User: Which surface of this OmpA family protein from Streptomycetaceae does the binder cover?

The target: MDPNDPDLKMPDGGTLGPSKVLDIVQVVEDLGGEERREDSNADIKFALQAEVLFGKDSAKLSSAANARIAAIAEEIKKQNATKVRVFGFTDNLGSSAHGDVLSKQRADAVHGVLSKELGPTVTYEIRGYGEQYPIASNSNEEGRKKNRRVEVSFPRGEGS

The starting design, a minibinder: MKKRFYKLPLGEGNYIEIDRSADLDDKPTSVKAEFYDVKKKKFIEFTILVIMENGKLIVLGATPEEFLSDLPIELDFDD

Co-folded model of the target and the binder:
Amino acid sequence: MDPNDPDLKMPDGGTLGPSKVLDIVQVVEDLGGEERREDSNADIKFALQAEVLFGKDSAKLSSAANARIAAIAEEIKKQNATKVRVFGFTDNLGSSAHGDVLSKQRADAVHGVLSKELGPTVTYEIRGYGEQYPIASNSNEEGRKKNRRVEVSFPRGEGS
Amino acid sequence: MKKRFYKLPLGEGNYIEIDRSADLDDKPTSVKAEFYDVKKKKFIEFTILVIMENGKLIVLGATPEEFLSDLPIELDFDD
């Protein structure tokens, strides 16, 4: 596509050419953002919106959540991963202290399902980060929905 | 339906997102992107001029111009 932005500028006196090799993460996301998968060279990360996993302001898993978490467990098995990270996040509404607690409780709940599916040979890092690392704008509800999430990440297997 | 995009981590939690639906090749192409600035905790939309060459993404420029100084992306004066 041709540039249509008249404000696009190049530094004067520069020569076009390679300046930097950038790592690329491939992302596949449901249109509503309910589930997002990110594949880097080293890791696979799933992000599930809190509304898909839990009730409002709750860390109690919904019945639909178990199937999504089980599917993630199957991918962990496929990759032969033995280290899994489970991180919870909130939007920026409410108190920071409440978000820290809720995000940890949510990560713990997801870990509970994963550990039943994967057994004792997998080790976990489980954290609640509250509002600290948004992935979308907190200025509108659509972005806040994306920020209210649990992320599950693990190393890629070389043979997959 | 699903959407697909590239995420370009820039270090320290900063990153850029680019819609993968655009065909990128060795011709300079302007694309819309979103930058997450970890320090400001804000998403910023901007335009970048890019080439995809040998599986690498090369950033040639950005708009607004002041955005180049806020990013760790530099134009390389080597060939």
């Amino acid at each position: 596509m041709d540039p249509n932005d008249p404000d696009l500028k190049m530094p004067d006196g520069g020569t076009l050419g390679p300046s930097k090799v950038l790592d690329i993460v491939q992302v596949v996301e449901d249109l509503g953002g309910e589930e997002r998968r990110e594949d880097s060279n080293a890791d696979i990360k799933f992000a599930l919106q809190a509304e898909v996993l839990f009730g409002k302001d709750s860390a109690k898993l919904s019945s639909a959540a178990n199937a999504r978490i089980a599917a993630i467990a199957e991918e962990i098995k496929k990759q032969n991963a033995t280290k899994v990270r489970v991180f919870g996040f909130t939007d920026n509404l409410g108190s920071s202290a409440h978000g820290d607690v809720l995000s940890k409780q949510r990560a713990d709940a997801v870990h509970g399902v994963l550990s039943k599916e994967l057994g004792p040979t997998v080790t976990y890092e489980i954290r609640g980060y509250g509002e600290q690392y948004p992935i979308a704008s907190n200025s509108n509800e659509e972005g806040r929905k994306k920020n209210r999430r649990v992320e599950v990440s693990f190393p890629r297997g070389e043979g997959s | 339906m699903k959407k697909r995009f590239y995420k370009l981590p820039l270090g320290e939690g900063n990153y850029i997102e680019i819609d993968r639906s655009a065909d990128l090749d060795d011709k300079p192409t302007s694309v819309k992107a979103e930058f997450y600035d970890v320090k400001k905790k804000k998403f910023i939309e901007f335009t970048i001029l890019v080439i995809m060459e040998n599986g690498k993404l090369i950033v040639l420029g950005a708009t607004p111009e002041e955005f180049l100084s806020d990013l760790p992306i530099e134009l390389d004066f080597d060939d």

Advisor: It covers the target's early loops, the largely extended stretch from Lys20 to Leu31, nearby Arg36 and Glu38, and a loop around Ile135. All structures and effects here are computed predictions, with no experimental confirmation. Each step is compared with the incumbent, the best design so far.

User: Binder Lys2 and Lys7 form salt bridges with target Asp30 and Glu38, respectively, while binder Ser30 has no steady contact. How does K2I+K7S+S30D affect affinity?

Advisor: Predicted affinity decreases, so the starting design stays. No pose is predicted with confidence. Removing the lysines' charges is a plausible cause, but the swaps cannot be separated.

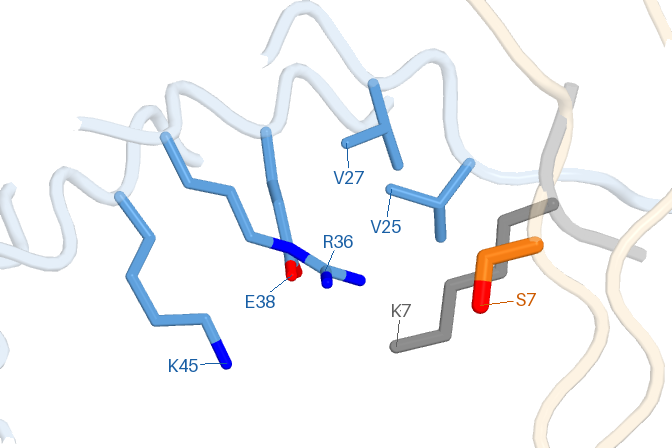
K7S near target Val25, Arg36, Glu38 and Lys45, with the old side chain gray, the new one orange and target residues blue. The close-ups each come from a single predicted structure, whose polar contacts are dashed; a bond that most other predictions lack is treated as absent in the text.

User: Binder Phe5, in the first strand, pairs backbones with target Val27 and touches Val27 and Arg36. Loop residues Val38 and Asp79 have no steady partner. Does F5L+V38K+D79N bind more tightly?

Advisor: Yes, it is predicted to, and it becomes the incumbent. Leu5 keeps its hold on Val27 without Arg36, and binder Ile58 gains target Ser19. The loop swaps add no contacts. A ring seems unnecessary here, though the source of the gain is unclear.

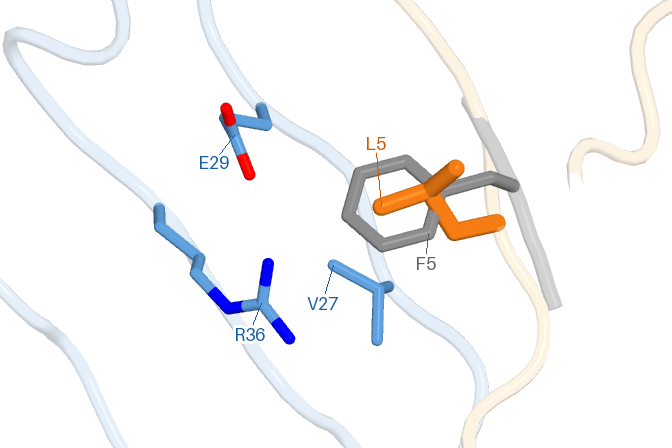
F5L beside target Val27, Glu29 and Arg36.

User: Binder Lys42 has no steady contact, while Leu57, in the fifth strand, pairs with target Leu22 and rests on Ile24. Would K42D+L57I destabilise the complex?

Advisor: No, the complex is likely stabilised, and both swaps carry forward. Asp42 hydrogen-bonds to target Ser137, Ile57 keeps the old contacts, and binder Val59 meets target Leu22. The new bond may help, as may isoleucine's preference for strands.

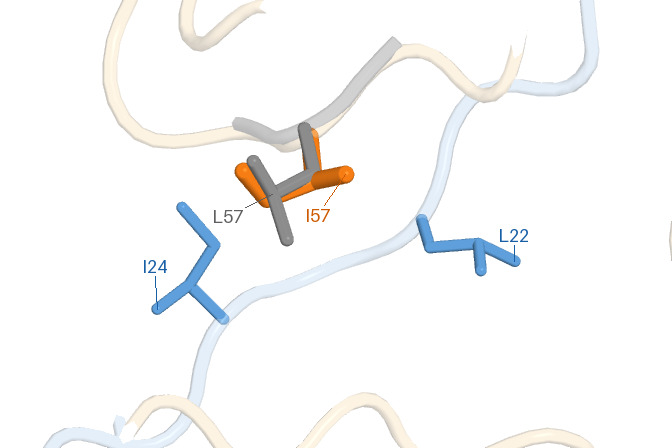
L57I beside target Leu22 and Ile24.

User: Binder Thr63 lies against target Gly14 and hydrogen-bonds to its backbone. How do you rate T63N?

Advisor: Neutral, most likely, so threonine stays. Asn63 still touches Gly14 without the hydrogen bond, which suggests that bond contributes little.

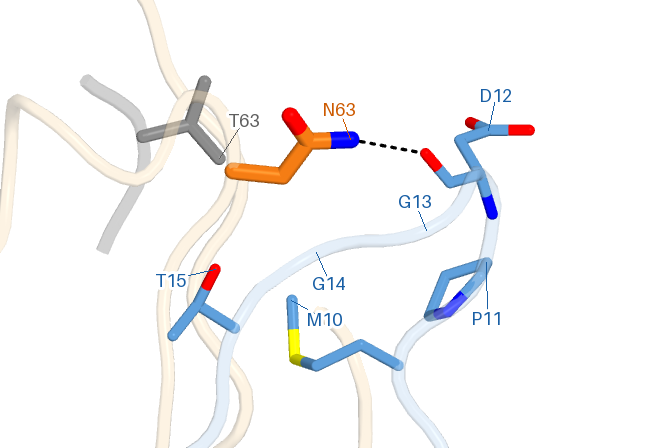
T63N beside the target loop from Met10 to Thr15.

User: Binder Leu49, in the fourth strand, contacts target Leu8 and Met10. Binder Lys56 touches target Val21 and forms a salt bridge with Asp23. Is L49A+K56A likely to hurt the interaction?

Advisor: Yes, it likely hurts, and the incumbent stands. Neither alanine keeps a steady contact, the binder moves, and its backbone bonds to target Thr15 and Gly17 disappear. Methyl groups are probably too short to replace these side chains, though either swap could be responsible.

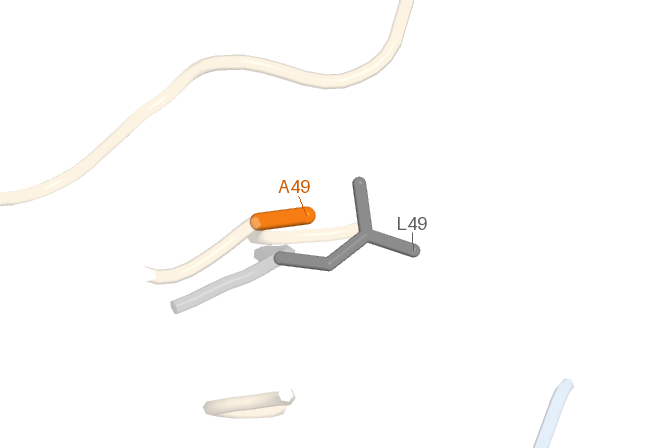
L49A with the old binder laid onto the new pose, and no target residue close enough to draw.

User: Binder Leu71, in a loop, leans on target Lys20. What does L71F do to binding?

Advisor: It leaves predicted binding unchanged and is not kept. Phe71 loses Lys20, while binder Phe43 picks up target Pro134. The Lys20 contact may be minor, or its loss may be offset.

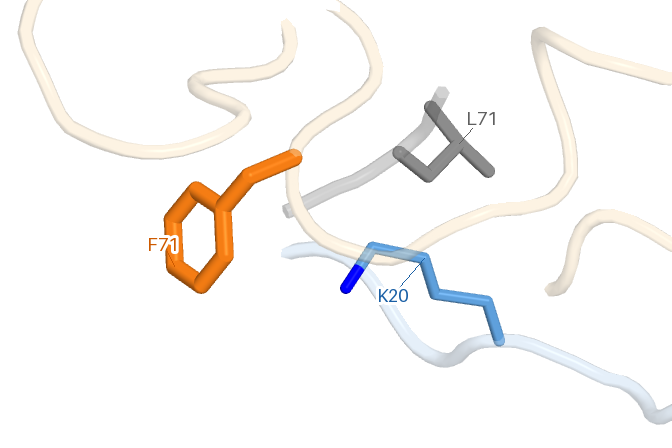
L71F near target Lys20.

User: Binder Tyr15 hydrogen-bonds to the backbone of target Ile135, Phe43 covers target Ile135 to Ser137, and Ala62 pairs with target Thr15. What is the effect of Y15F+F43A+A62S on affinity?

Advisor: Predicted affinity increases, making this the incumbent. Phe15 and Ala43 have no steady contacts, and Ser62 only grazes target Met10, Gly14 and Thr15. Binder Leu68 gains target Lys20, while binder Tyr36 loses target Pro134. These changes, mostly losses, do not explain the improvement.

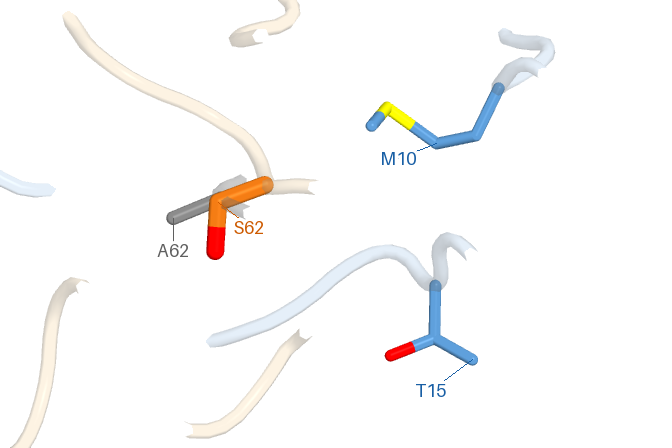
A62S near target Met10 and Thr15.

User: Binder Tyr6 spans target Ile24 and Gln26. Binder Leu60 touches target Met1 and pairs backbones with Gly17. Is Y6L+L60S the tighter binder?

Advisor: No, predicted binding is weaker, so both are dropped. Leu6 reaches only Ile24, Ser60 has no steady contact, and the pose changes, taking binder Leu8 and Leu10 off target Leu22. Losing either the broad ring or the hydrophobic leucine could loosen the fit.

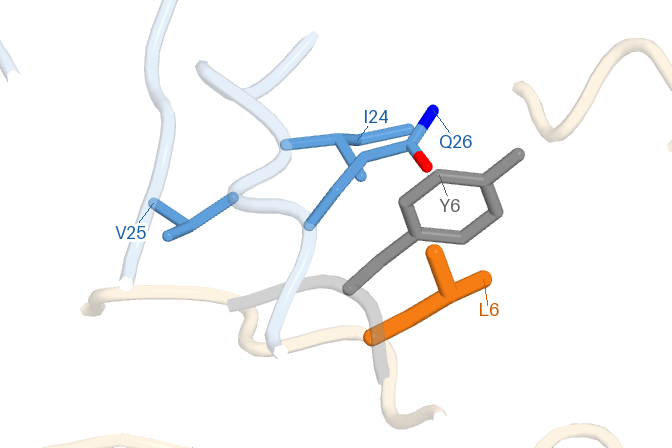
Y6L beside target Ile24, Val25 and Gln26.

User: Binder Lys3 has a backbone bond and a salt bridge to target Glu29, Leu10 touches target Leu22, and Glu65 hydrogen-bonds to target Thr15. Would you expect K3S+L10Y+E65R to destabilise the complex?

Advisor: Yes, it is likely destabilised, and the incumbent remains. Ser3 keeps only the backbone bond, Tyr10 hardly meets Leu22, and Arg65 loses Thr15. Binder Lys2 also loses its bridge to target Asp30. Weaker charge pairing and poorer hydrophobic packing may both contribute.

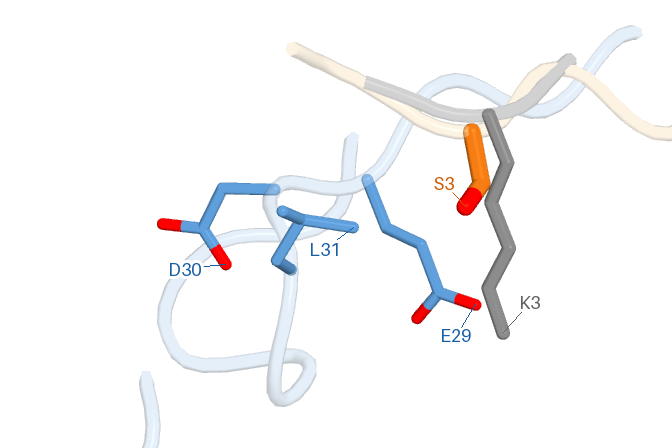
K3S beside target Glu29, Asp30 and Leu31.

User: Binder Tyr6 lies on target Ile24 and Gln26, Leu49 lies on target Leu8 and Met10, and Phe77 has no steady contact. What is your rating of Y6W+L49F+F77N?

Advisor: Most likely neutral, so nothing carries forward. Trp6 keeps the same partners, Phe49 adds target Leu16, and Asn77 stays off the interface. Positions 6 and 49 appear to accommodate larger hydrophobic side chains without a net benefit.

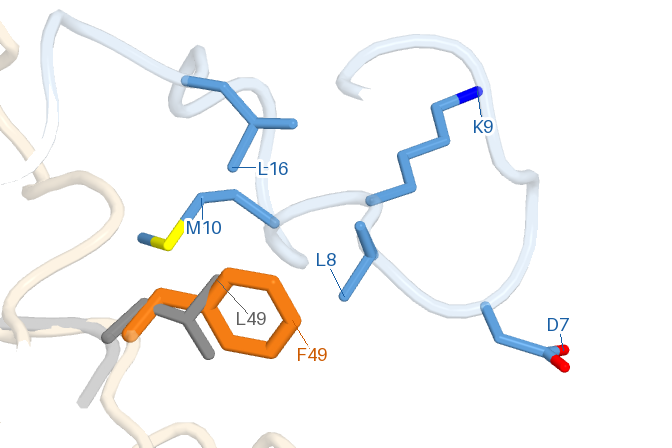
L49F near target Asp7 to Met10 and Leu16.

User: Binder Leu8 sits against target Leu22 and Ile24, while Asp76 just brushes target Val21. Does L8V+D76I hurt the interaction?

Advisor: Yes, it probably does, and neither swap is kept. Val8 reaches Leu22 but not Ile24, and Ile76 only skims Leu22. Binder Lys7 and Leu10 lose packing too. Valine may be too short for this hydrophobic patch, though that swap is not isolated.

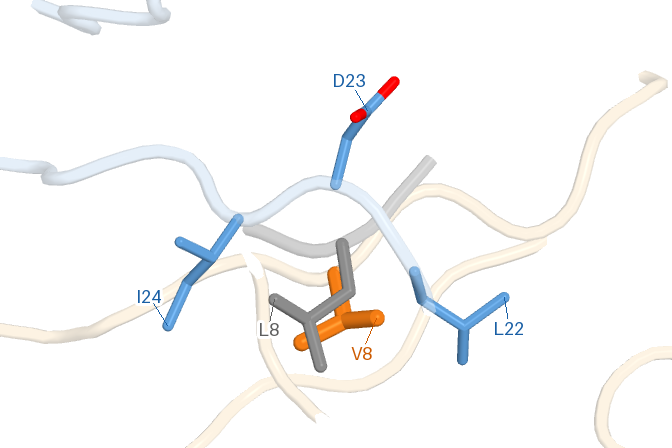
L8V beside target Leu22, Asp23 and Ile24.

User: Binder Leu60 touches target Met1 and bonds to the Gly17 backbone. Explain what L60F does to binding.

Advisor: It greatly impairs predicted binding, so leucine stays. Phe60 has no steady contact, the binder is displaced, and its Val59 loses a backbone bond to target Lys20. Since the serine variant also shifts, the site seems to suit leucine's particular size and shape.

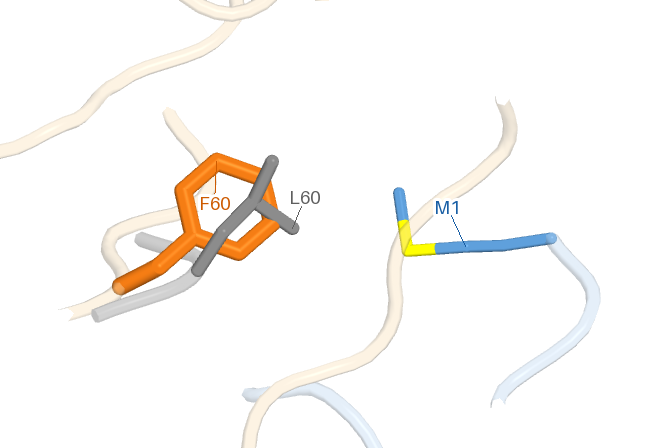
L60F near target Met1, with the old binder laid onto the new pose.

User: Next door, binder Gly61 lightly touches target Met10 and Thr15 to Gly17. How does G61I change affinity?

Advisor: Predicted affinity falls, and glycine is retained. Ile61 takes over the backbone bond to target Gly17 from binder Leu60, and binder Thr63 leaves target Gly14. A branched side chain probably forces this close-fitting strand to realign.

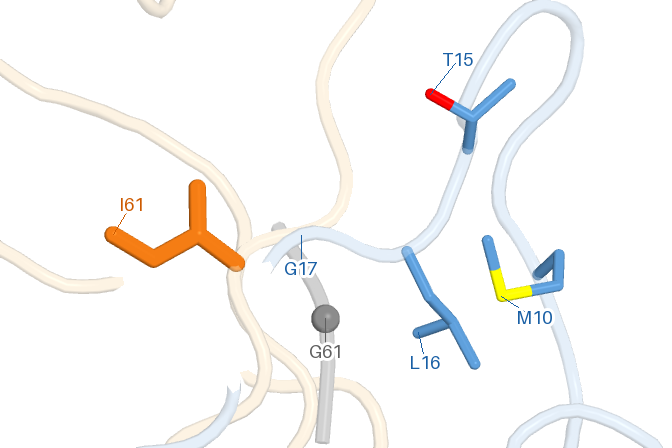
G61I beside target Met10, Thr15, Leu16 and Gly17.

User: Binder Met1 packs and pairs with target Leu31, Asp42 bonds to target Ser137, and Leu49 meets target Leu8 and Met10. Does M1Y+D42L+L49D bind more tightly than the incumbent?

Advisor: No, predicted binding is far weaker, and the variant is dropped. Tyr1 holds on to Leu31, but Leu42 and Asp49 have no steady contacts and the pose changes. Putting a charge against a hydrophobic patch is the likeliest problem, although the lost Ser137 bond may contribute.

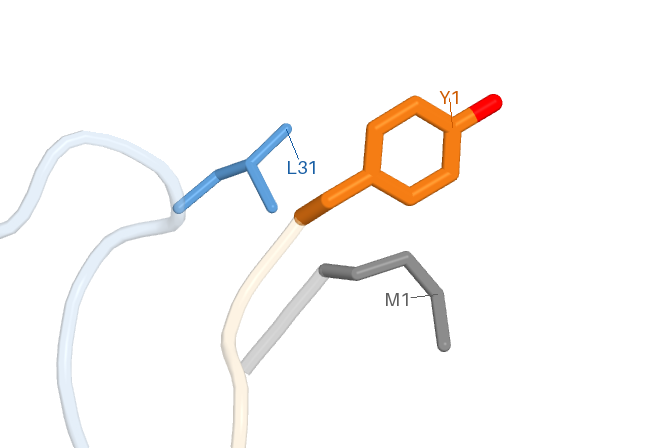
M1Y beside target Leu31.

User: Binder Met1 engages target Leu31, Gly55 grazes target Ile24, and Lys56 contacts target Val21 and Asp23. Would M1V+G55Q+K56A make the complex less stable?

Advisor: Yes, it is likely much less stable, so the incumbent holds. Val1 touches Leu31 without the backbone bond. Gln55 now meets Val21, and Ala56 pairs with target Leu22, suggesting the strand has slipped; binder Leu49 loses its patch as well. Losing the salt bridge or glycine's flexibility could allow that.

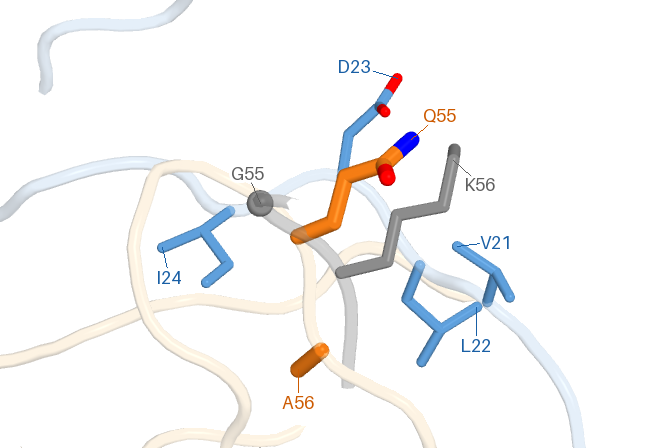
K56A and G55Q near target Val21 to Ile24.

User: Binder Lys2 contacts target Val28 to Asp30, and Lys41 has a backbone bond to target Ser137. Binder Leu49 covers target Leu8 and Met10, and Ile73 touches target Lys20 and Leu22. Rate K2R+K41E+L49M+I73E.

Advisor: Probably neutral, so none is adopted. Arg2 preserves the packing and the Asp30 salt bridge, Glu41 bonds to target Ser139, Met49 keeps only Leu8, and Glu73 scarcely reaches Lys20. Conserving the charge at 2 and hydrophobicity at 49 may be why little changes.

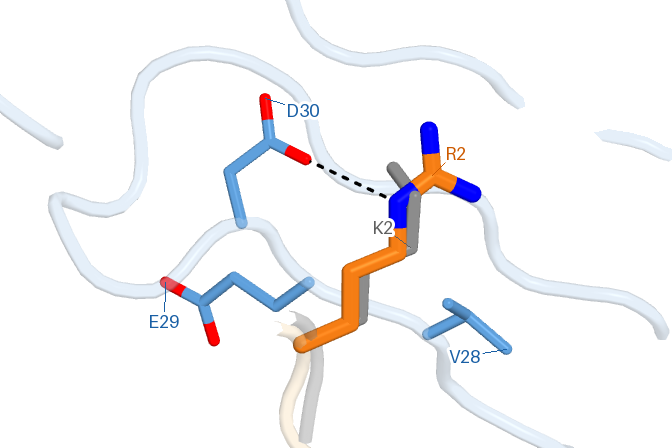
K2R beside target Val28, Glu29 and Asp30.

User: Binder Met52, in the fourth strand, rests on target Ile24. Is M52L likely to hurt?

Advisor: No, it should help, and it becomes the incumbent. Leu52 only brushes Ile24, and binder Glu65 loses its hydrogen bond to target Thr15, so contacts do not account for the gain. The less flexible leucine might steady the binder itself.

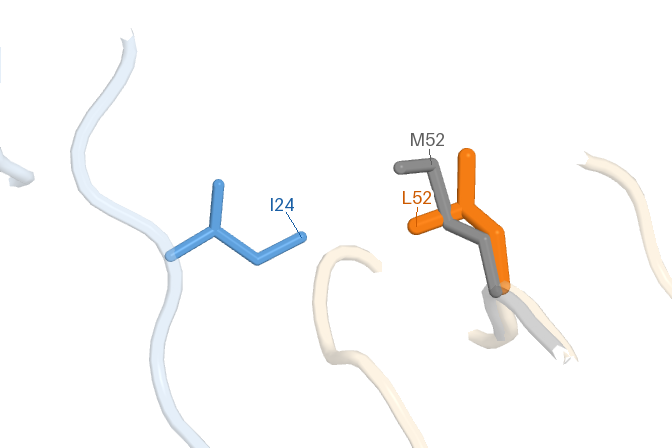
M52L near target Ile24.

User: Binder Arg20 hydrogen-bonds to target Gln26 and Val27. Binder Lys40 lies along target Pro134 to Ala136 and pairs with Ser137. Binder Glu65 grazes target Thr15, and Asp70 has no steady partner. What does R20F+K40E+E65D+D70L do to binding?

Advisor: It severely impairs predicted binding and is discarded. None of the new residues holds a steady contact. Phenylalanine cannot supply arginine's hydrogen bonds, and glutamate offers less hydrocarbon for packing than lysine, so positions 20 and 40 are the main suspects.

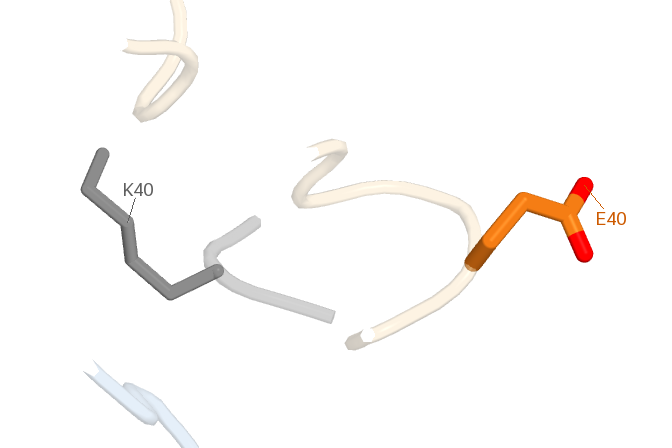
K40E with the old binder laid onto the new pose, and no target residue near enough to show.

User: Binder Met1 touches target Leu31, Lys3 now has only its backbone bond to target Glu29, Arg4 skims target Val27 and Val28, and Phe15 has no steady contact. How does M1Q+K3R+R4Y+F15W affect affinity?

Advisor: Predicted affinity increases, and these swaps carry forward. Gln1 pairs with the Leu31 backbone, while Arg3 forms a salt bridge with Glu29 and touches Leu31. Tyr4 settles on Val28, and Trp15 reaches target Ile135. Charge pairing and aromatic packing may share the credit.

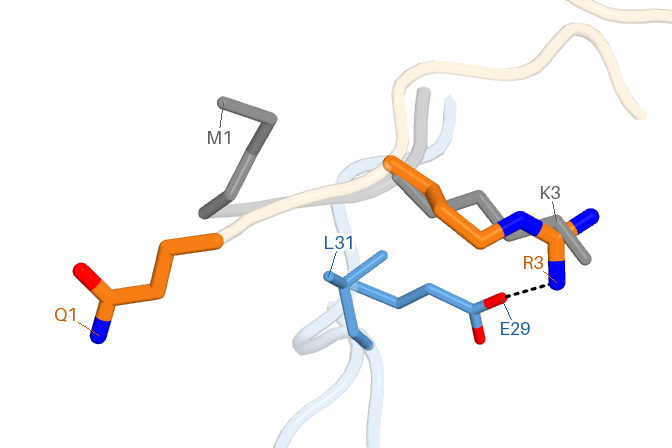
K3R and M1Q beside target Glu29 and Leu31.

User: Which design is best overall?

Advisor: That latest incumbent, which has a confidently modelled interface and is predicted to bind far better than the starting design.

Its sequence: QKRYLYKLPLGEGNWIEIDRSADLDDKPTSVKAEFYDKKKKDAIEFTILVILENGKIIVLGSTPEEFLSDLPIELDFDN

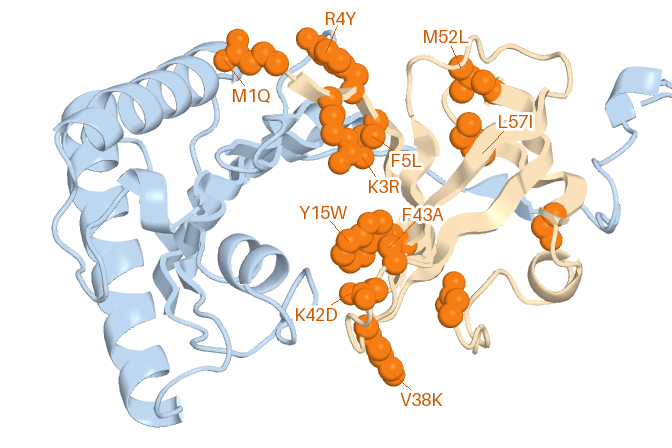
The whole final complex, with the target pale blue, the binder pale orange and side chains that differ from the start as orange spheres.

User: What does this target want from a binder?

Advisor: The predictions favor backbone pairing in two places: the binder's first strand along target Val25 to Leu31, and its fifth strand along target Thr15 to Leu22. The clearest evidence, from single swaps, supports leucine at binder position 60, glycine at 61 and leucine at 52.

The rest is inferred from combined swaps. The predictions favor positive side chains at binder positions 2, 3, 7 and 56, facing target Asp30, Glu29, Glu38 and Asp23, respectively. They favor leucine or isoleucine at binder positions 8, 10 and 57 against target Leu22 and Ile24, and a sizeable hydrophobic residue at 49 against target Leu8 and Met10. Aromatics suit binder positions 4, 6 and 15. Binder Arg20 and Lys40 look worth keeping for their hold on target Gln26 and the Ile135 loop.

The changes to avoid, on these predictions, are added bulk at binder positions 60 and 61, a tiny or charged residue at 49, shortened side chains at 6 and 8, and removal of the positive charges that face the target's acidic residues.